Recognizing a charged helical surface on a Cro/CI family regulator

A surface rich in lysine and arginine poses a mixed chemical problem. These side chains end in positive charges that are comfortable in water, yet their flexible hydrocarbon stems can pack against nonpolar groups, so a binder must weigh charge pairing against burial and fit. The site studied here, on a Cro/CI family transcriptional regulator from Enterobacterales, was such a surface, and its partner was a helical minibinder of 92 residues. All structures and binding effects described here were computed, and none was measured.

Target sequence: METLKRYMASLSPKQKRAFAESCGTTINYLRKVMSTGSVIGPEICVQIEIQSGGAVSRQSLNPENWQRIWPELKGTESTTENNEV

Starting binder sequence: NELREEIEELEDEMFNVLDELFFGPRPYRRAFEPYIEYYYEYPNDIRGNERFARFIRRQFRRYGPPSRRAYRLYRRLFRRLRRLRRRLRRLQ

This is the structural model for those sequences.
């Protein structure tokens, strides 16, 4: 949840509301889950990743259970790596 | 519209203040989670959120706030938001 908090902190208040709407949710829902650490539904997790341009990964939003929800992402996909170095 | 926009701007400030109050040194987090959930689920319930404010005041009077600056900002923002929300209700 720290990654989402940092990303949201980079946005203006108007941009935060627009971001939440683009994810199919409300700004108050995001405020609630960021404050309490509640589990975000998998559809909204995917949208947060997409709408943030990958700055907030779906794995970072559900670090305890993402492997069960997206077993296809186990390994090197969005949690990783930069082979270019 | 102007009133809703002002409320949204103050709610953004309130989020940062609530985050500082609850997620710094962590003695209060668990006691405050139900009230934080209520605040974001029912922001327009003035009476319910006044109970929240009284609980916070009692805890901080007894144990000291994690940040006196953040607590003063919380009180100011809460009063302003309460006033604006009352005004918004009168327009509906």

In the starting model, the binder's first helix set Asp12 against the target's Lys16, Phe15 against its Arg31 and Met34, and Asp19 against its Lys5. From the second helix, Glu37, Tyr40 and Glu41 gathered around the target's Lys32. A script chose changes to the binder, and each mutant was compared with the template, the best design up to that point.

The first mutant was E11Q+E33D+E41Y. Binder Glu11 and Glu33 had only grazed target Arg31 and Thr36, respectively, while Glu41 packed on target Lys32 and formed a salt bridge with it. The combination was predicted to be very harmful, and no reliable binding arrangement emerged. Losing the charge beside Lys32 was a plausible cause, although the three changes could not be separated.

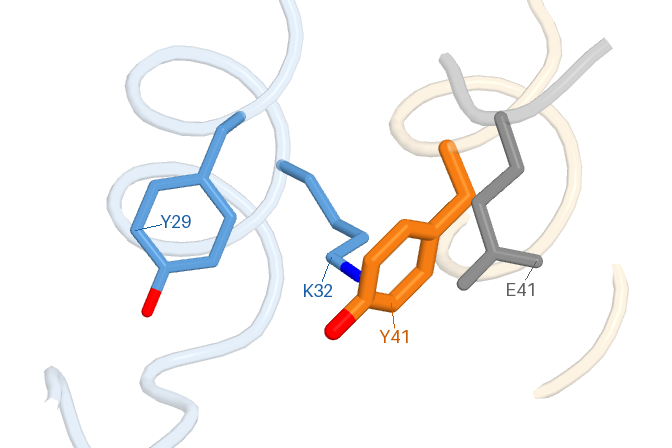
E41Y laid onto the template's pose near target Tyr29 and Lys32, with the old side chain gray, the new one orange and target residues blue. Here and below, any dashes link polar atoms that lie close in one sampled model; only those that persist from model to model count as bonds in the text.

In E8Q+F23I, both original residues made light contacts: Glu8 with target Arg17, Ile27 and Arg31, and the loop residue Phe23 with target Lys5 and Ser35. This mutant scored far below the template and could not be placed with confidence. Glutamine keeps glutamate's shape without its charge, so weaker attraction to the arginines may have mattered, as may the altered loop.

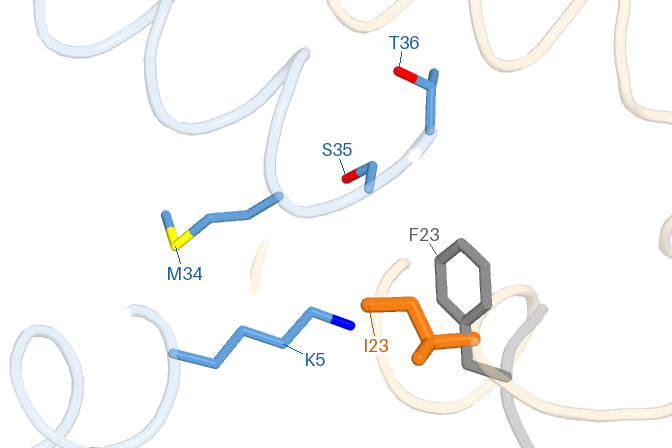
F23I laid onto the template's pose, with target Lys5, Met34, Ser35 and Thr36.

E11M+F15Y replaced the glutamate that brushed target Arg31 and the phenylalanine that packed on target Arg31 and Met34. The pair was predicted to be strongly harmful, leaving the complex ill defined. A tyrosine hydroxyl might have been awkward to bury against methionine, but the loss of an acid near Arg31 was also a candidate.

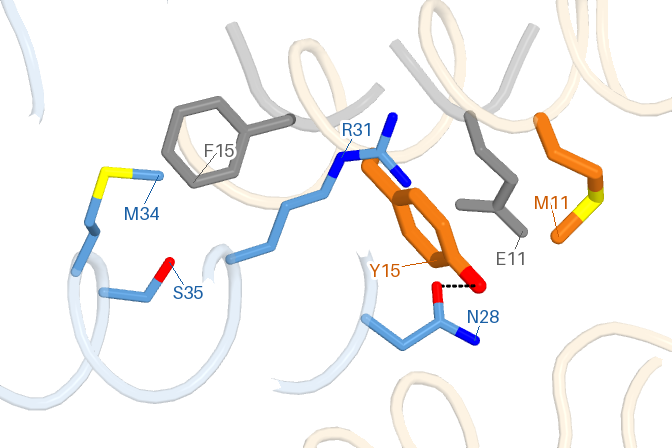
F15Y and E11M with target Asn28, Arg31, Met34 and Ser35.

F15G+E33Q+F55Y altered the same packed Phe15, along with Glu33 at the fringe of target Thr36 and Phe55, a third-helix residue with no steady target contact. It scored far below the template, without a trustworthy pose. Glycine removes the whole ring and favors helices poorly, making it the likeliest, though unproven, culprit.

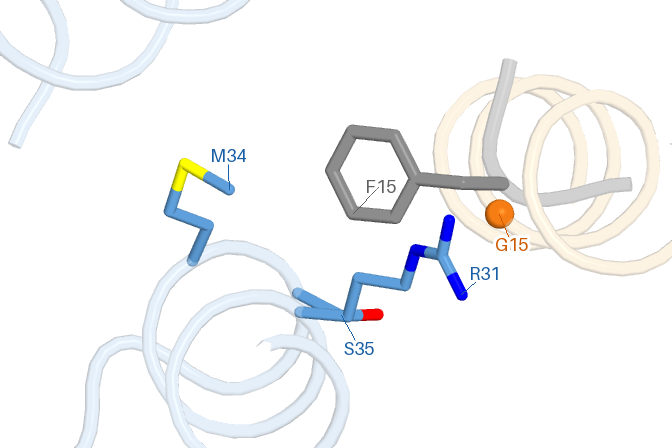
F15G with target Arg31, Met34 and Ser35.

F23R+E33N+I36M changed three lightly engaged residues. Phe23 had skimmed target Lys5 and Ser35, Glu33 target Thr36, and Ile36 target Ser35 and Thr36. The set was predicted to be helpful and became the template. Binder Asn33 now packed on Thr36, and Met36 on both Ser35 and Thr36, while Arg23 made no lasting contact. Elsewhere, Glu8 gained a salt bridge with target Arg17, and Asp19 packed on target Lys5. A neutral amide and a flexible methionine may have fitted this uncharged patch better, but the credit belonged to the group.

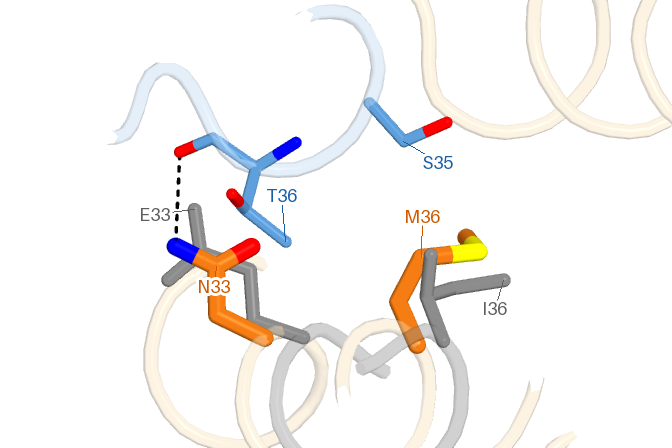
I36M and E33N with target Ser35 and Thr36.

Q59L exchanged a third-helix glutamine that had no steady contact with the target. The mutant scored above the template and was carried forward. Leu59 did not engage the target either, so contacts did not explain the gain; leucine may have steadied the binder's own fold.

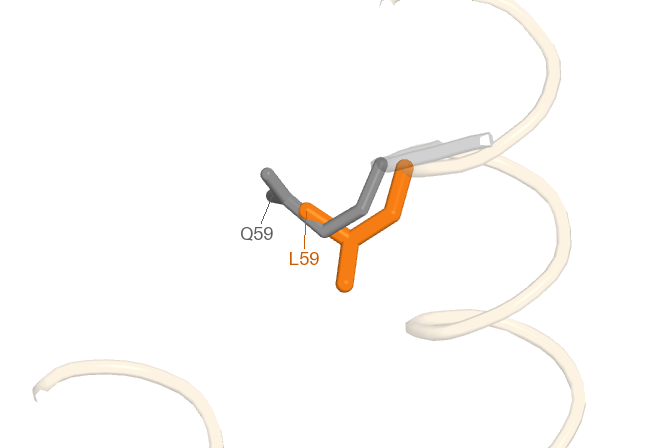
Q59L, with no target residue close enough to be drawn.

N33H replaced the asparagine packed on target Thr36 and was predicted to be harmful. Histidine still packed there, but target Arg31 lost its salt bridge with binder Glu11, present in the template by then, and paired with Glu8. The larger ring may have shifted the binder slightly across the site.

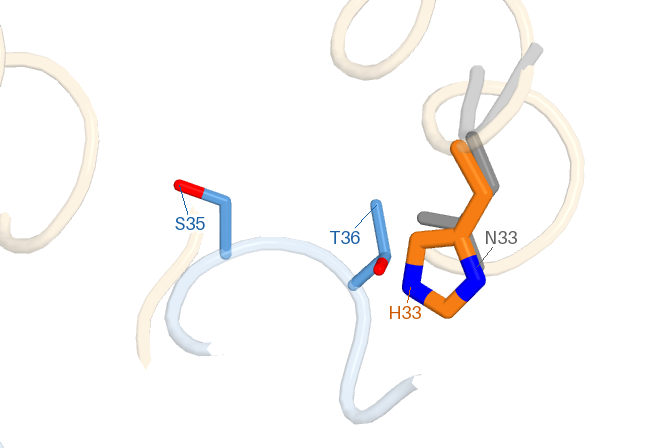
N33H with target Ser35 and Thr36.

E5Y+E11D+E37G changed three glutamates: Glu5 grazed target Lys14, Glu11 formed the salt bridge with target Arg31, and Glu37 packed on target Lys32. The mutant scored below the template. Tyr5 had no steady contact, Asp11 scarcely reached Arg31, and Gly37 only brushed target Lys32 and Thr36. Binder Pro43 gained packing on target Asn28, which apparently did not make up for the loss of reach at the shortened positions.

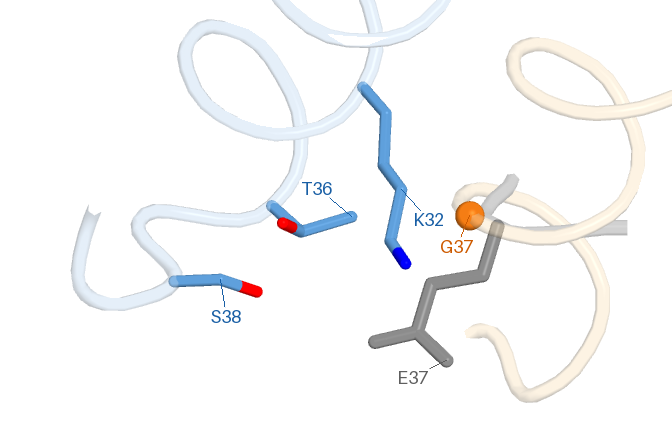
E37G with target Lys32, Thr36 and Ser38.

E9L altered a glutamate in faint contact with target Pro13. It was predicted to be harmless, scoring about level with the template, which was retained. Leucine did pack on the proline, a natural nonpolar pairing, but the extra contact brought no evident benefit.

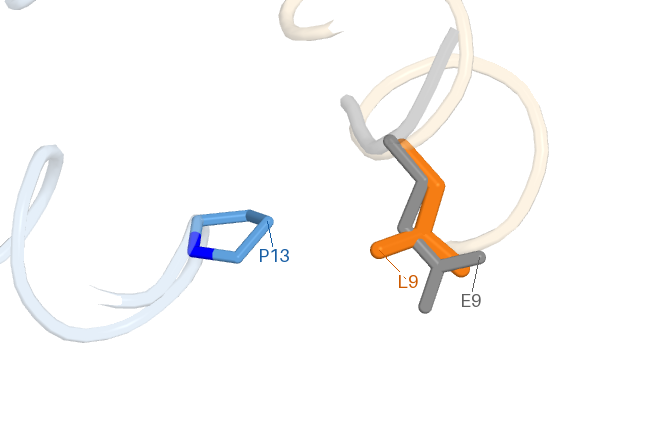
E9L with target Pro13.

E9I+Y42N revisited Glu9, beside target Pro13, and also changed Tyr42, a loop residue without steady target contact. The pair scored above the template and replaced it. Ile9 barely met the proline and Asn42 did not engage the target, but binder Asn33 gained a hydrogen bond to the backbone of target Thr36. The benefit was probably indirect and could not be assigned to either change.

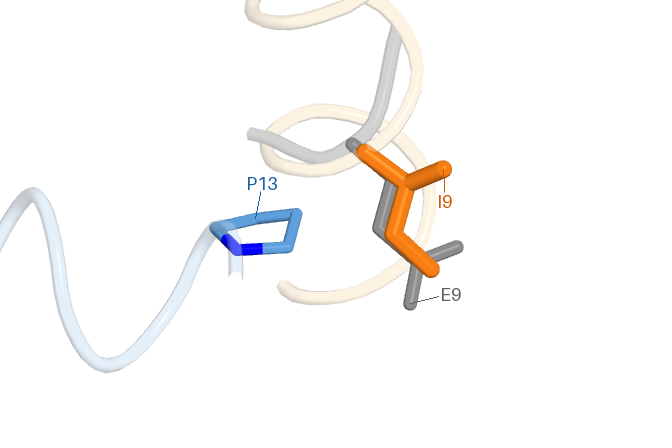
E9I with target Pro13.

By this stage binder Glu5 packed on target Lys14 and formed a salt bridge with it, while the loop residue Pro43 lightly touched target Asn28. Changing both, in E5M+P43G, was predicted to be very harmful. Neither new residue held a target contact, and binder Met36 lost its packing on target Thr36, although Asp12 gained a salt bridge with target Arg31. The missing charge pair, a loop loosened by glycine, or both could have been responsible.

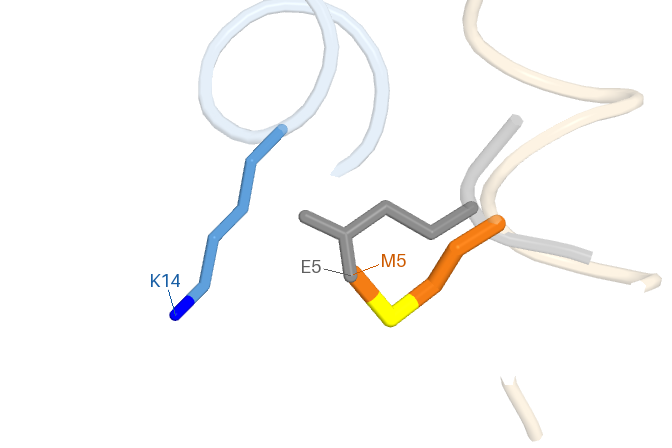
E5M with target Lys14.

E8R reversed the charge of a residue that now packed on target Pro13, Lys14 and Arg17 and formed a salt bridge with Arg17. On its own, this change scored far below the template, and no confident complex was found. Repulsion was the natural inference, since a positive group had replaced an acid between two positive target residues.

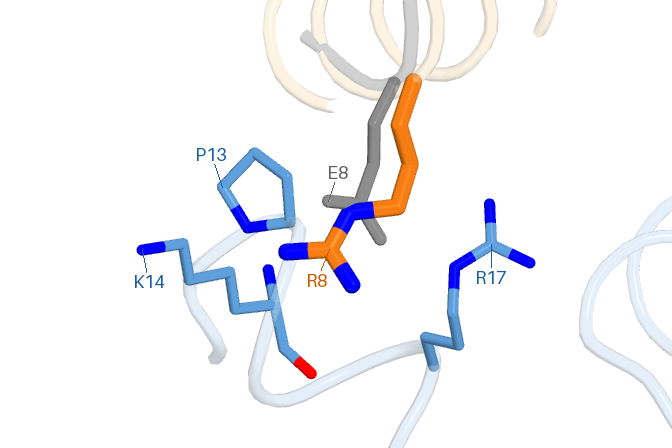
E8R laid onto the template's pose, with target Pro13, Lys14 and Arg17.

M36Y+E41Y put aromatic rings in place of Met36, packed on target Ser35 and Thr36, and Glu41, packed against and paired with target Lys32. The prediction was that the pair would be severely harmful, and the binder's position became uncertain. Both mutants containing Tyr41 had now fared badly, consistent with a need for the acid, though crowding by binder Tyr36 remained possible.

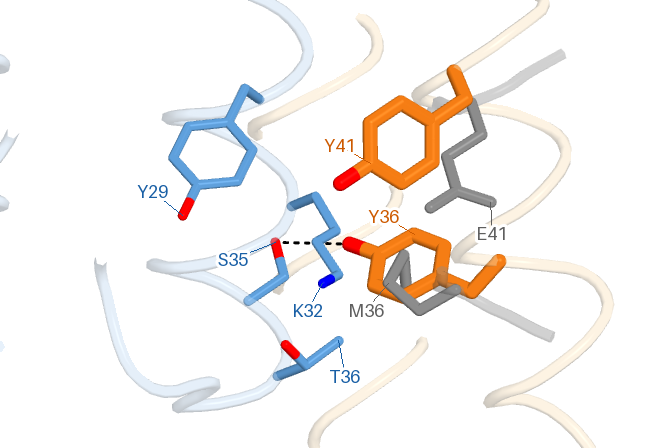
M36Y and E41Y with target Tyr29, Lys32, Ser35 and Thr36.

E8K+D19N+P43I changed Glu8 and Asp19, the salt-bridge partners of target Arg17 and Lys5, together with Pro43 at the edge of target Asn28. This mutant scored far below the template and had no dependable pose. Lysine at position 8 presumably met the same repulsion as arginine, so the result said little about the other two changes.

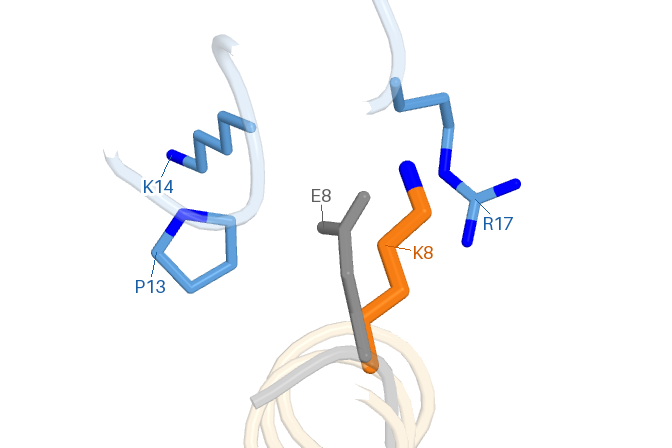
E8K laid onto the template's pose, with target Pro13, Lys14 and Arg17.

E8D+F15Q+E37Y shortened the acid paired with target Arg17, replaced the ring on target Arg31 and Met34, and enlarged the residue packed on target Lys32. Together the changes were predicted to be very harmful, with no convincing placement of the binder. Keeping a negative charge at position 8 did not preserve the complex, but with three contacts disturbed, aspartate itself could not be judged.

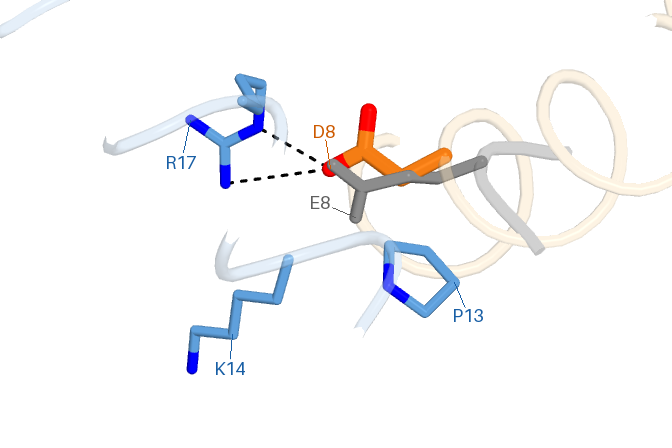
E8D with target Pro13, Lys14 and Arg17.

D12L replaced an aspartate that packed on target Pro13 and Lys16 and formed a salt bridge with Lys16. The single change scored far below the template, and the modelled interface lost its definition. Leucine branches much as aspartate does but offers no charge, which suggested that nonpolar packing could not substitute for a carboxylate here.

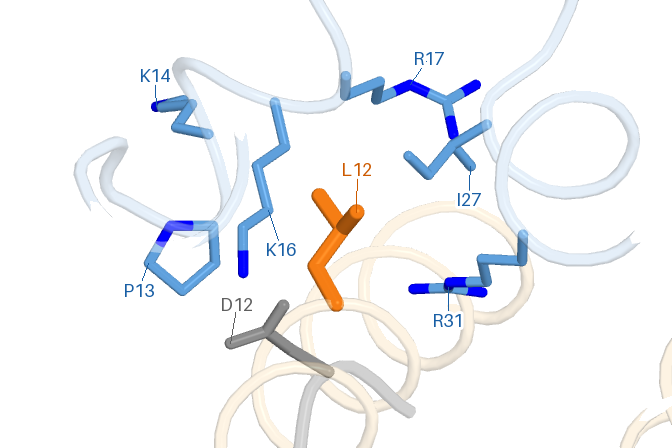
D12L with target Pro13, Lys14, Lys16, Arg17, Ile27 and Arg31.

E8K+D12E changed the partners of target Arg17 and Lys16 together, reversing one charge and lengthening the other side chain. It was predicted to be strongly harmful and gave no credible pose. The reversal at position 8 could have sufficed, leaving open whether glutamate would be tolerated at position 12.

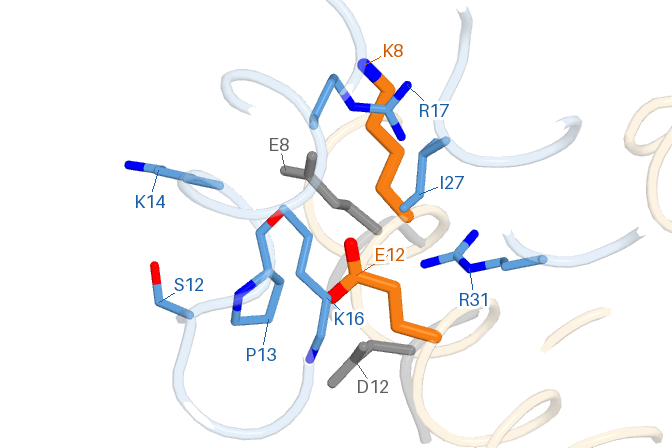
D12E and E8K laid onto the template's pose, with target residues including Pro13, Lys14, Lys16, Arg17 and Arg31.

E37D shortened the glutamate packed on target Lys32. It was predicted to be harmless but no better, and was not kept. Aspartate still packed on the lysine, although binder Asn33 lost its hydrogen bond to target Thr36 and Met36 its packing on target Ser35. Either acid seemed adequate, and those neighboring contacts appeared dispensable.

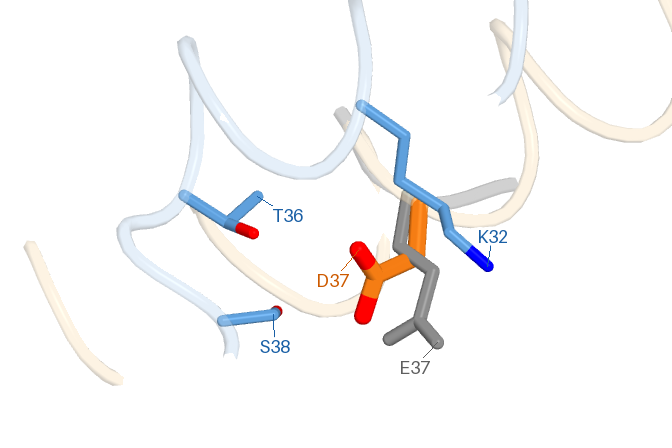
E37D with target Lys32, Thr36 and Ser38.

F32L changed a second-helix phenylalanine that just reached target Ser35. The mutant scored above the template and was adopted. Leu32 made no steady target contact, but binder Asp12 gained a salt bridge with target Arg31, and Tyr40 packed on target Ser35. Meanwhile, binder Glu5 lost its salt bridge with target Lys14, Asn33 its hydrogen bond, and Met36 its packing on Ser35. The smaller side chain may have let the helices settle differently. The new salt bridge was an incomplete explanation, since it had also appeared in E5M+P43G.

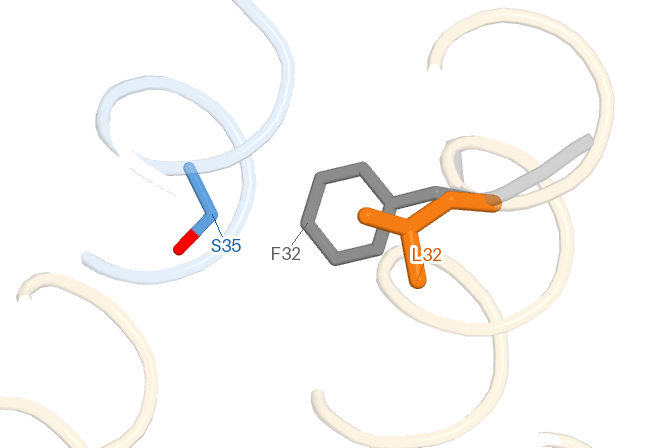
F32L with target Ser35.

That mutant was the best design overall. Carrying E9I+F23R+F32L+E33N+I36M+Y42N+Q59L, it scored far above the starting binder and had a confidently predicted interface.

Final binder sequence: NELREEIEILEDEMFNVLDELFRGPRPYRRALNPYMEYYYENPNDIRGNERFARFIRRLFRRYGPPSRRAYRLYRRLFRRLRRLRRRLRRLQ

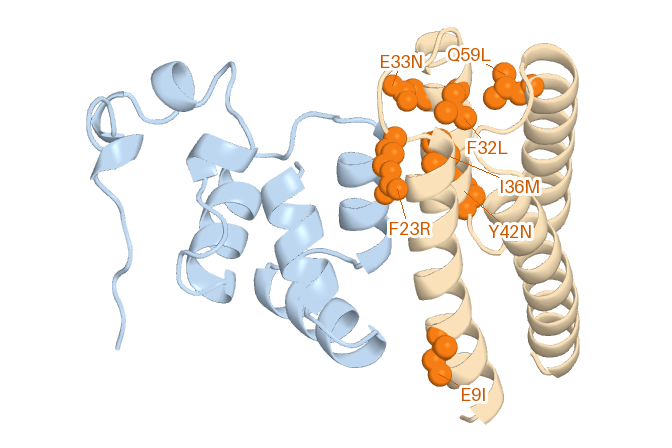
The final complex, with the target pale blue, the binder pale orange and side chains that differ from the start shown as orange spheres.

The predictions favored a binder that answered the target's positive charges with well-placed acids. On the first helix, Glu8 paired with target Arg17, Glu11 with Arg31, Asp12 with Lys16 and Arg31, and Asp19 with Lys5. On the second, Glu41 paired with target Lys32, against which either glutamate or aspartate could pack from position 37. The evidence was firmest at binder positions 8 and 12, where single changes that gave up the acid were predicted to be very harmful.

Among these acids, the models retained two aromatic residues, Phe15 on target Arg31 and Met34, and Tyr40 on target Arg31, Lys32 and Ser35. Every mutant lacking Phe15 fared badly, though each carried other changes, and Tyr40 was never varied. Beside target Thr36, the predictions preferred a small neutral amide at binder position 33 to histidine. They argued against a positive charge at position 8, leucine at 12 and, less certainly, tyrosine at 41 or glycine at 15, 37 or 43. The favored course was to preserve the acidic and aromatic center and adjust its margins and the supporting scaffold, where all the predicted gains arose.